Substitutions in a minibinder against a PadR family regulator

Target, a PadR family transcriptional regulator from Pseudonocardiaceae: MEISQLLKGVLDLAVLAVLREQDGYGYDVLRRLRQAGLDEVGDASVYGTLRRLYKAGLLTSYVVPSEEGPHRKYYSMNELGRQRLAEAGRTWHSFAKTMDDLLGEAA

Starting binder, 71 residues: SREFMEKLAELLKDRLKENHPEVADRIVAARNALDEDDDEEIFEEIVRFLLYEIGEPEEFYEEVKEEAEAQ

Co-folded model of the target and the binder:
Amino acid sequence: MEISQLLKGVLDLAVLAVLREQDGYGYDVLRRLRQAGLDEVGDASVYGTLRRLYKAGLLTSYVVPSEEGPHRKYYSMNELGRQRLAEAGRTWHSFAKTMDDLLGEAA
Amino acid sequence: SREFMEKLAELLKDRLKENHPEVADRIVAARNALDEDDDEEIFEEIVRFLLYEIGEPEEFYEEVKEEAEAQ
């Protein structure tokens, strides 16, 4: 399994978790992910994830004009997105416990 | 277009490497990761916000974009 494939699944969950708190545009989501400790996440990965989630029907979008700086294309999590986040969050917690147990046993 | 993204990234890299090499690197990395026809809008958004973050005026972006289009 490539490390990038593992991170891809984690990034989807992280992006949805950020949007659960508040709608966000691409740069804003990237900033919030980095502030949460995901410093390695690149610009293209975050914007690509948002596009992918949007095309999958989990997000809606709207544009807010700006007189200072670029116009902001916000993404908002819809009901399907909230369902996906809840389900993926439970799956992640179960997976994380399993991996912690396995890695601890190797010691 | 891929060709436009490459020209824009090269021009921005040259303009930014003296004072903002880390931003230039992020722009090049984004160009390399975004390689499909519908990626141009995403690439421009990444670039515009990176430039805005470091305090470059919108006119700077527009000037470099016009130069890239002229090539």

The site on the target combined a helical surface (Y27, D43, A44, Y47, R51) with nearby Y25 and a loop running through E68, G69 and P70 to strand residue R72. The binder's third helix supplied most of the contacts. Structures and effects on binding were all computed, and none was measured. Each round started from the best design so far, called the parent.

Round 1 made E53->H in the third helix, where the glutamate lay against target Y27. The variant was predicted to bind better and became the parent. Histidine touched the same tyrosine. Its ring may have suited that surface, but no new contact explained the gain.

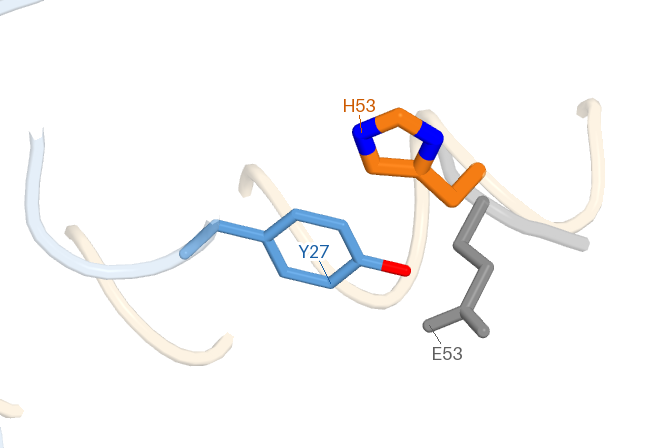
E53->H beside target Y27, with the old side chain gray, the new one orange and target residues blue. The close-ups each come from a single predicted structure, whose polar contacts are dashed; the text follows the consensus of the predictions, so the two can differ.

Round 2 tried E58->K in the fourth helix, at a position without lasting target contact. Predicted affinity was essentially unchanged, and the parent stayed. The lysine hydrogen-bonded to the backbone of target E67, apparently to little benefit.

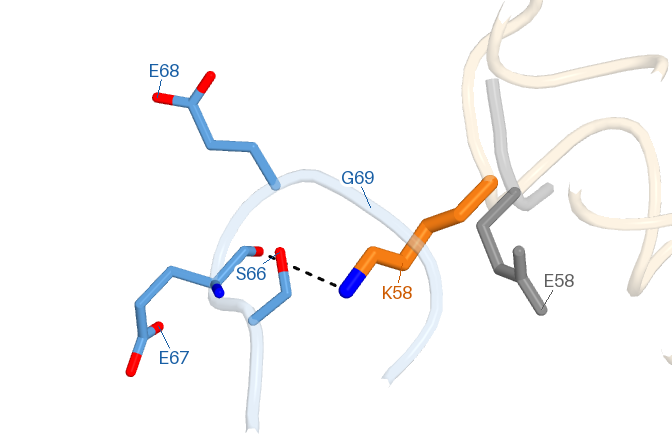
E58->K near target S66, E67, E68 and G69.

Round 3 made L34->W, replacing a loop leucine that rested on target A44. Predicted binding was far weaker, and the substitution was dropped. The binder could no longer be placed reliably, perhaps because tryptophan was too bulky to fit against the target helix.

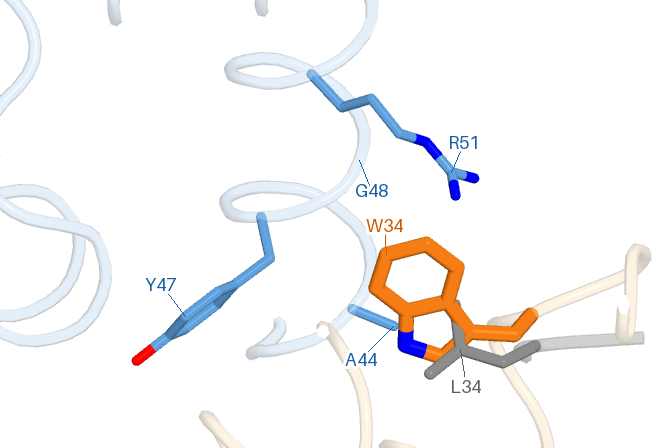
L34->W laid onto the parent's pose, with target A44, Y47, G48 and R51.

Round 4 tested R48->E in the third helix, where the arginine only grazed target P70. Predicted affinity fell sharply, so arginine stayed. No dependable pose emerged. Added negative charge near the target's acidic loop may have hurt, but the faint original contact did not explain so large a loss.

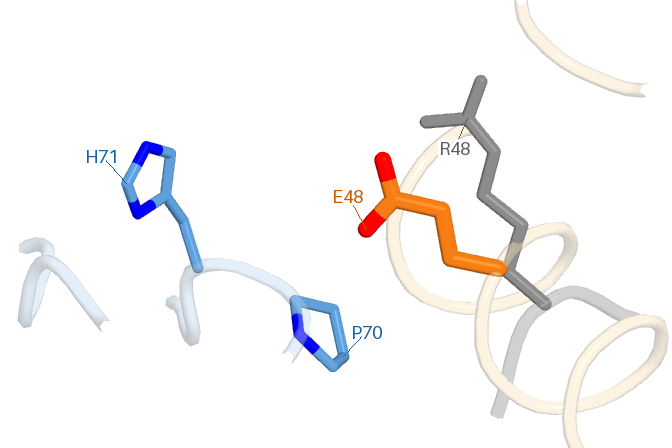
R48->E near target P70 and H71.

Round 5 combined F49->D, Y52->F and E58->K. Binder F49 had lain against target Y25, Y27, P70 and R72, and binder Y52 against target E68, G69 and P70, while E58 had no regular partner. The combination was predicted to bind better and became the parent.

Binder D49 sat among target Y25, Y27 and Y47, hydrogen-bonding to the last, and F52 met target S66 and R72. Binder K58 bonded to the backbone of target S66, paired backbone to backbone with E68 and touched G69. Binder E45 gained target K73 and a hydrogen bond to Y75, while binder D39 lost its salt bridge to target R51. The smaller aspartate may have let the helix settle among the tyrosines, though no single substitution could be credited.

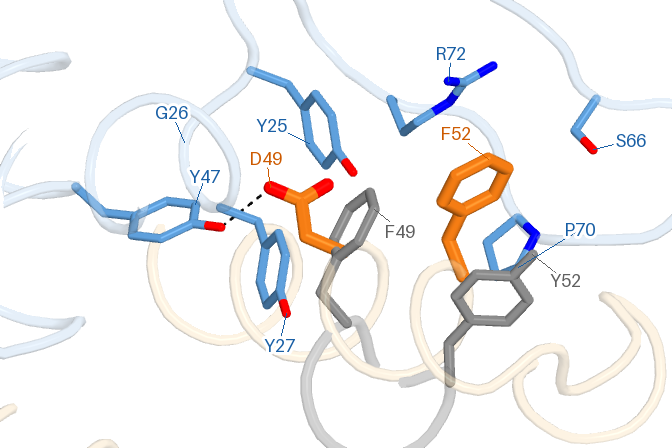
F49->D and Y52->F among target Y25, Y27, Y47, S66, P70 and R72.

Round 6 made F4->Y in the first helix, where phenylalanine had no steady contact with the target. It was predicted to be harmless but no improvement, and was not kept. The added hydroxyl found no target partner either.

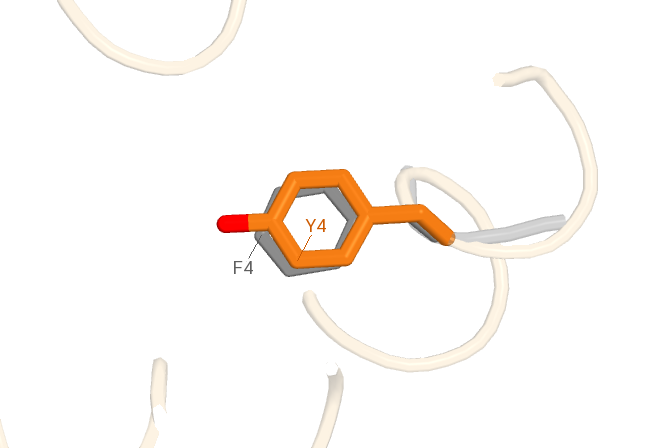
F4->Y, with no target residue close enough to draw.

Round 7 joined R26->F, I46->Y and E56->L. Binder R26, in the second helix, had formed a salt bridge with target D43 despite the nearby positive charge of target R34. Binder I46 had touched target D43 and Y47, and E56 had skimmed the target loop. Predicted binding was much weaker, and the set was discarded. Y46 hydrogen-bonded to target D43, but F26 and L56 held no contacts, the pose shifted, and binder L34 left target A44. Losing the salt bridge plausibly contributed.

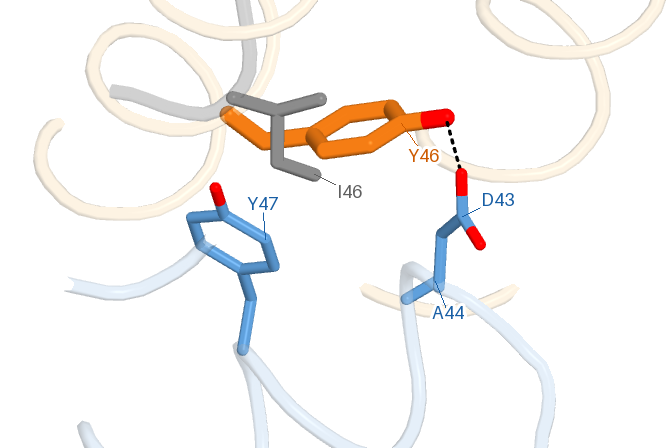
I46->Y beside target D43, A44 and Y47.

Round 8 applied E45->D, R48->Y and K58->R. In the parent, E45 touched target Y47, K73 and Y75, R48 touched target P70 and hydrogen-bonded to H71, and K58 held the target loop's backbone. Predicted affinity fell, and the parent stood. D45 formed a salt bridge with target K73 but lost Y75, probably through shorter reach. Y48 kept the packing without the hydrogen bond, and R58 bonded to target G69 instead of S66. Any of these changes could have mattered.

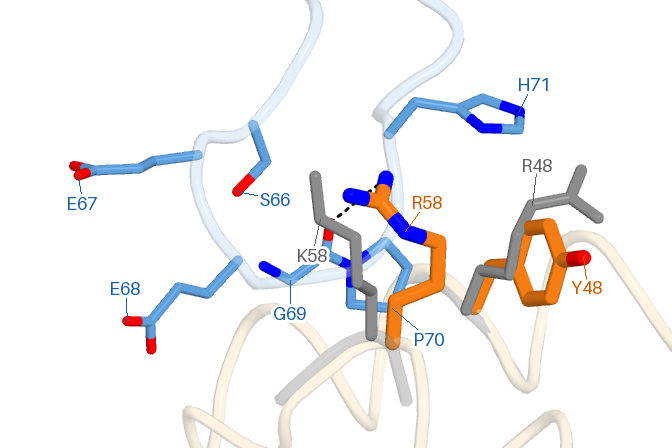
K58->R and R48->Y along target residues S66 to H71.

Round 9 made E45->Q, R48->E and K58->G, replacing the same residues, which bonded to target Y75, H71 and S66 respectively. This variant was expected to be a weaker binder and was set aside. Q45 kept the bond to target Y75 but lost K73, and E48 touched only target P70. G58 retained just the backbone pairing with target E68, which needs no side chain. Thinner contact at all three positions was a likely cause.

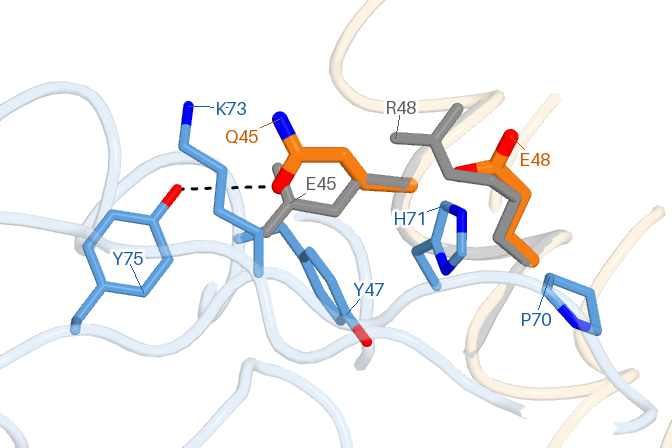
E45->Q and R48->E with target Y47, P70, H71, K73 and Y75.

Round 10 combined I46->Y, R48->D and K58->V. The isoleucine had rested on target D43 and Y47, while the two basic residues held the target loop. The set was predicted to be harmful and was dropped. Y46 hydrogen-bonded to target D43, D48 formed a salt bridge with target R72, and V58 lay on target G69 and P70. These gains apparently did not make up for the lost hydrogen bonds to the loop.

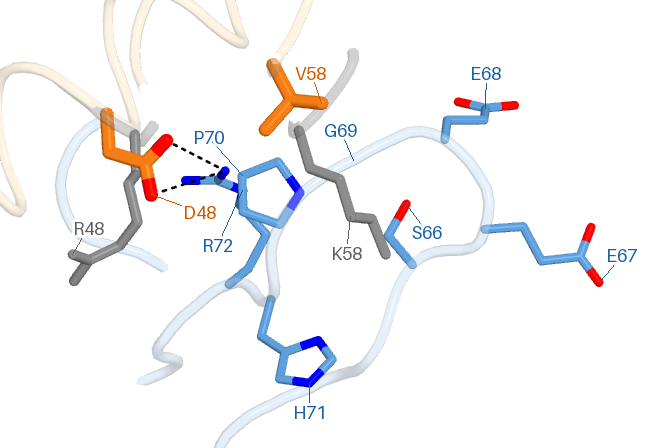
K58->V and R48->D along target residues S66 to R72.

Round 11 tried E56->Q at a binder loop position that brushed target E68, G69 and P70. Predicted binding was about the same, and the parent remained. Glutamine made equally faint contact, suggesting that charge mattered little here.

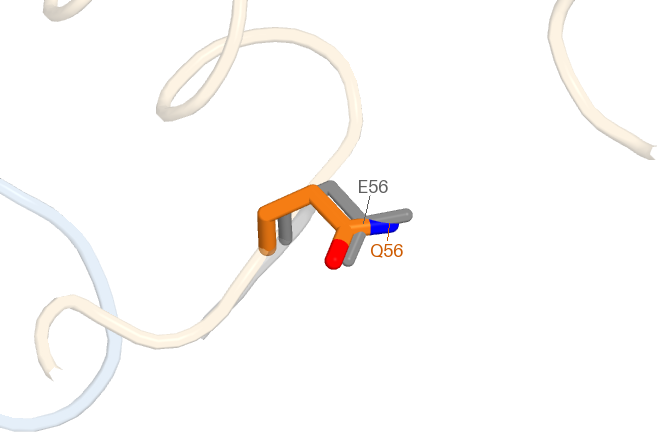
E56->Q, with no target residue near enough to show.

Round 12 brought together F4->Y, H53->E and E56->Y. Binder F4 had no target partner, H53 touched and hydrogen-bonded to target Y27, and E56 skimmed the target loop. Predicted affinity rose, and all three were carried forward. The restored E53 stayed against target Y27 and hydrogen-bonded to Y25, while binder D49 gained a bond to the backbone of target Y27. Neither new tyrosine added contacts. Glutamate may have suited position 53 better after round 5 changed its neighbours, but its effect was not isolated.

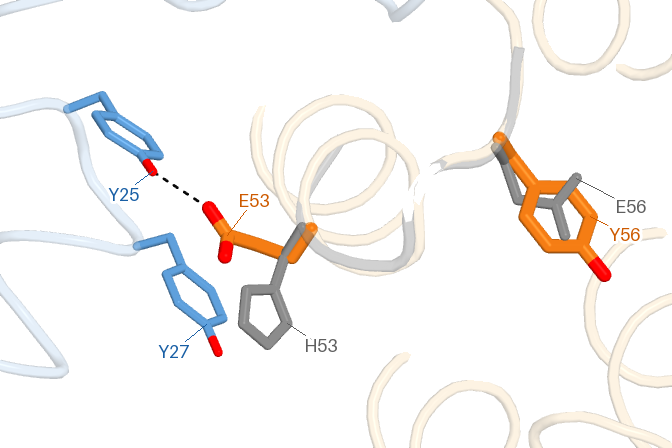
H53->E and E56->Y, with target Y25 and Y27.

Round 13 made R48->E, F52->A and Y56->L. The arginine had engaged target P70 and H71, the phenylalanine target S66 and R72, and the tyrosine only the edge of the target loop. The variant was predicted to bind worse and was not kept. E48 lost target H71, while A52 and L56 hardly reached the target. A new salt bridge from binder E53 to target R72 seemingly could not offset the lost packing.

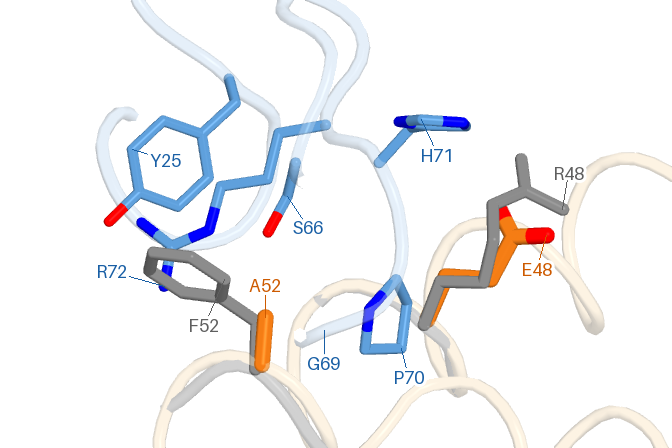
F52->A and R48->E near target S66, P70, H71 and R72.

Round 14 tested F52->L alone, removing the ring that lay on target S66 and R72. Predicted affinity fell steeply, so phenylalanine stayed. Leucine made no lasting contact, and binder D49 lost target Y25 and its bond to the Y27 backbone. The ring probably helped seat its neighbours as well as providing its own contacts.

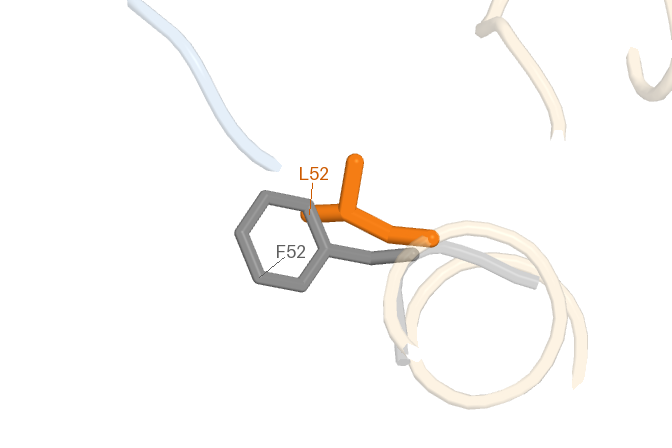
F52->L, with the parent laid onto the new pose and no target residue close enough to draw.

Round 15 combined A33->V, I46->F and K58->L. Binder A33 had grazed target A44, I46 had touched target D43 and Y47, and K58 had bonded to target S66 and E68. The result was expected to be a far weaker binder and was discarded. V33 reached target A44 and F46 kept the same partners, but L58 traded its hydrogen bonds for contact with target P70. Binder R26 and E45 also lost packing, suggesting that added bulk had unsettled the fit.

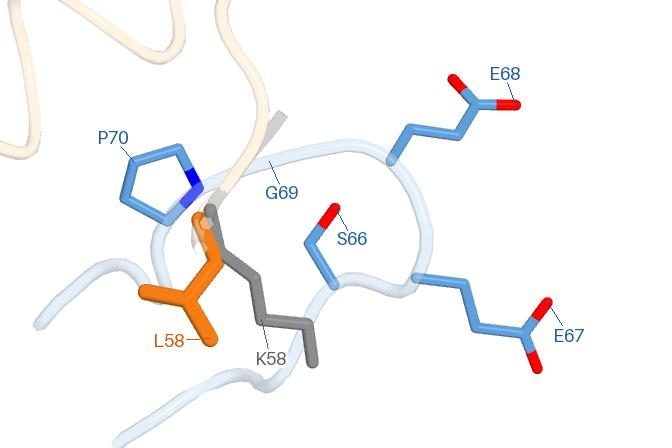
K58->L beside target residues S66 to P70.

Round 16 made D49->F, F52->Y and K58->E, restoring the starting residues. In the parent, D49 bonded to target Y27 and Y47, F52 lay on target S66 and R72, and K58 held the target loop. Predicted binding was far weaker, and the parent was retained. F49 recovered its original packing without the aspartate's hydrogen bonds, Y52 moved to target G69 and P70, and E58 scarcely reached target P70. As in round 5, the hydrogen-bonded arrangement appeared preferable.

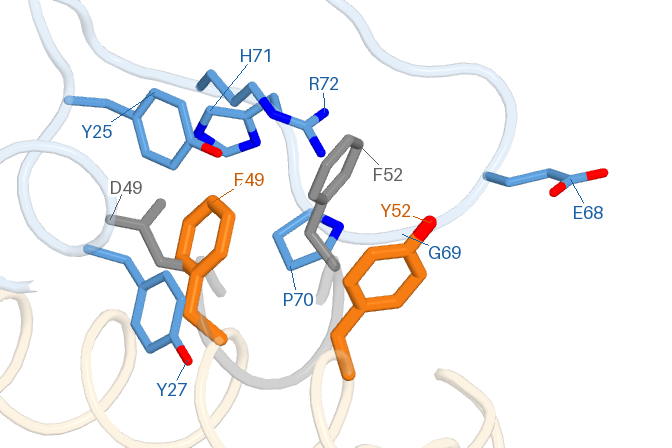
D49->F and F52->Y among target Y25, Y27, G69, P70 and R72.

Round 17 introduced E45->P in the third helix, where glutamate touched target Y47 and K73 and bonded to Y75. It was predicted to be very harmful and was dropped. Proline kept only target Y47, and binder R26 and D49 lost contacts too. Lacking both a carboxylate and a backbone NH, proline could not bond to target Y75 and may have distorted the helix.

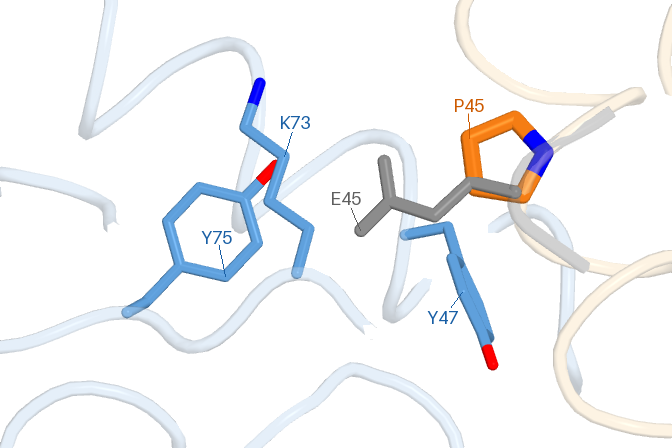
E45->P beside target Y47, K73 and Y75.

Round 18 tried R26->Y, replacing the arginine that lay on target Y27 and formed a salt bridge with D43. The variant was predicted to bind far worse and was rejected. It could not be positioned with confidence. Together with round 7, this suggested that an aromatic ring could not replace the positive charge facing target D43.

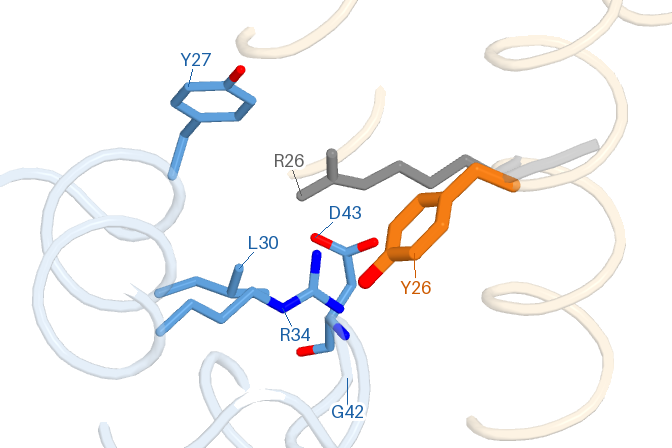
R26->Y laid onto the parent's pose, with target Y27, L30, R34, G42 and D43.

Round 19 combined A33->I, F52->L and E53->L. The alanine had brushed target A44, the phenylalanine had met target S66 and R72, and the glutamate had engaged target Y25 and Y27. Predicted affinity fell greatly, and the parent stayed. I33 touched target A44, L52 lay on target G69, P70 and R72, and L53 kept target Y27 without the bond to Y25. Aliphatic packing seemed a poor exchange for the ring and the hydrogen bond.

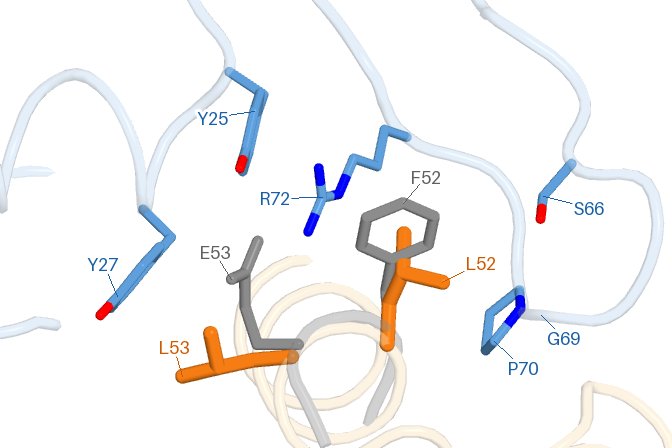
F52->L and E53->L with target Y25, Y27, S66, G69, P70 and R72.

The best design came from round 12 and differed from the start by F4->Y, F49->D, Y52->F, E56->Y and E58->K. It was predicted to bind far better than the starting binder, with a confidently modelled interface.

Final sequence: SREYMEKLAELLKDRLKENHPEVADRIVAARNALDEDDDEEIFEEIVRDLLFEIGYPKEFYEEVKEEAEAQ

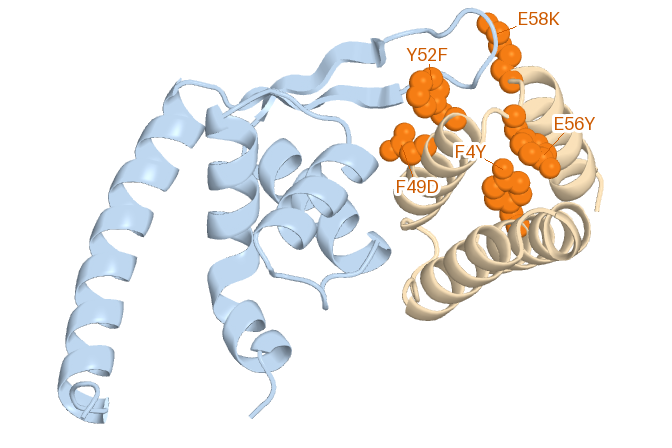
The final complex, with the target pale blue, the binder pale orange and side chains that differ from the start as orange spheres.

The predictions favored a third helix that offered acidic hydrogen-bond acceptors to the target's tyrosines: E45 to target Y75, D49 to target Y47 and the Y27 backbone, and E53 to target Y25. Along the target loop and strand, they favored phenylalanine at binder position 52, arginine at 48 and, in that company, lysine at 58. On the helical side, they favored arginine at binder position 26 facing target D43, with aliphatic L34, I42, I46 and L50 supplying packing and the D38 backbone bonding to target R51. Binder positions 4 and 56 tolerated change. The changes to avoid were aromatics at 26, tryptophan at 34, proline at 45, glutamate at 48 and leucine at 52. Larger residues at 33 or 46 were also disfavored, though they were tested only in combinations.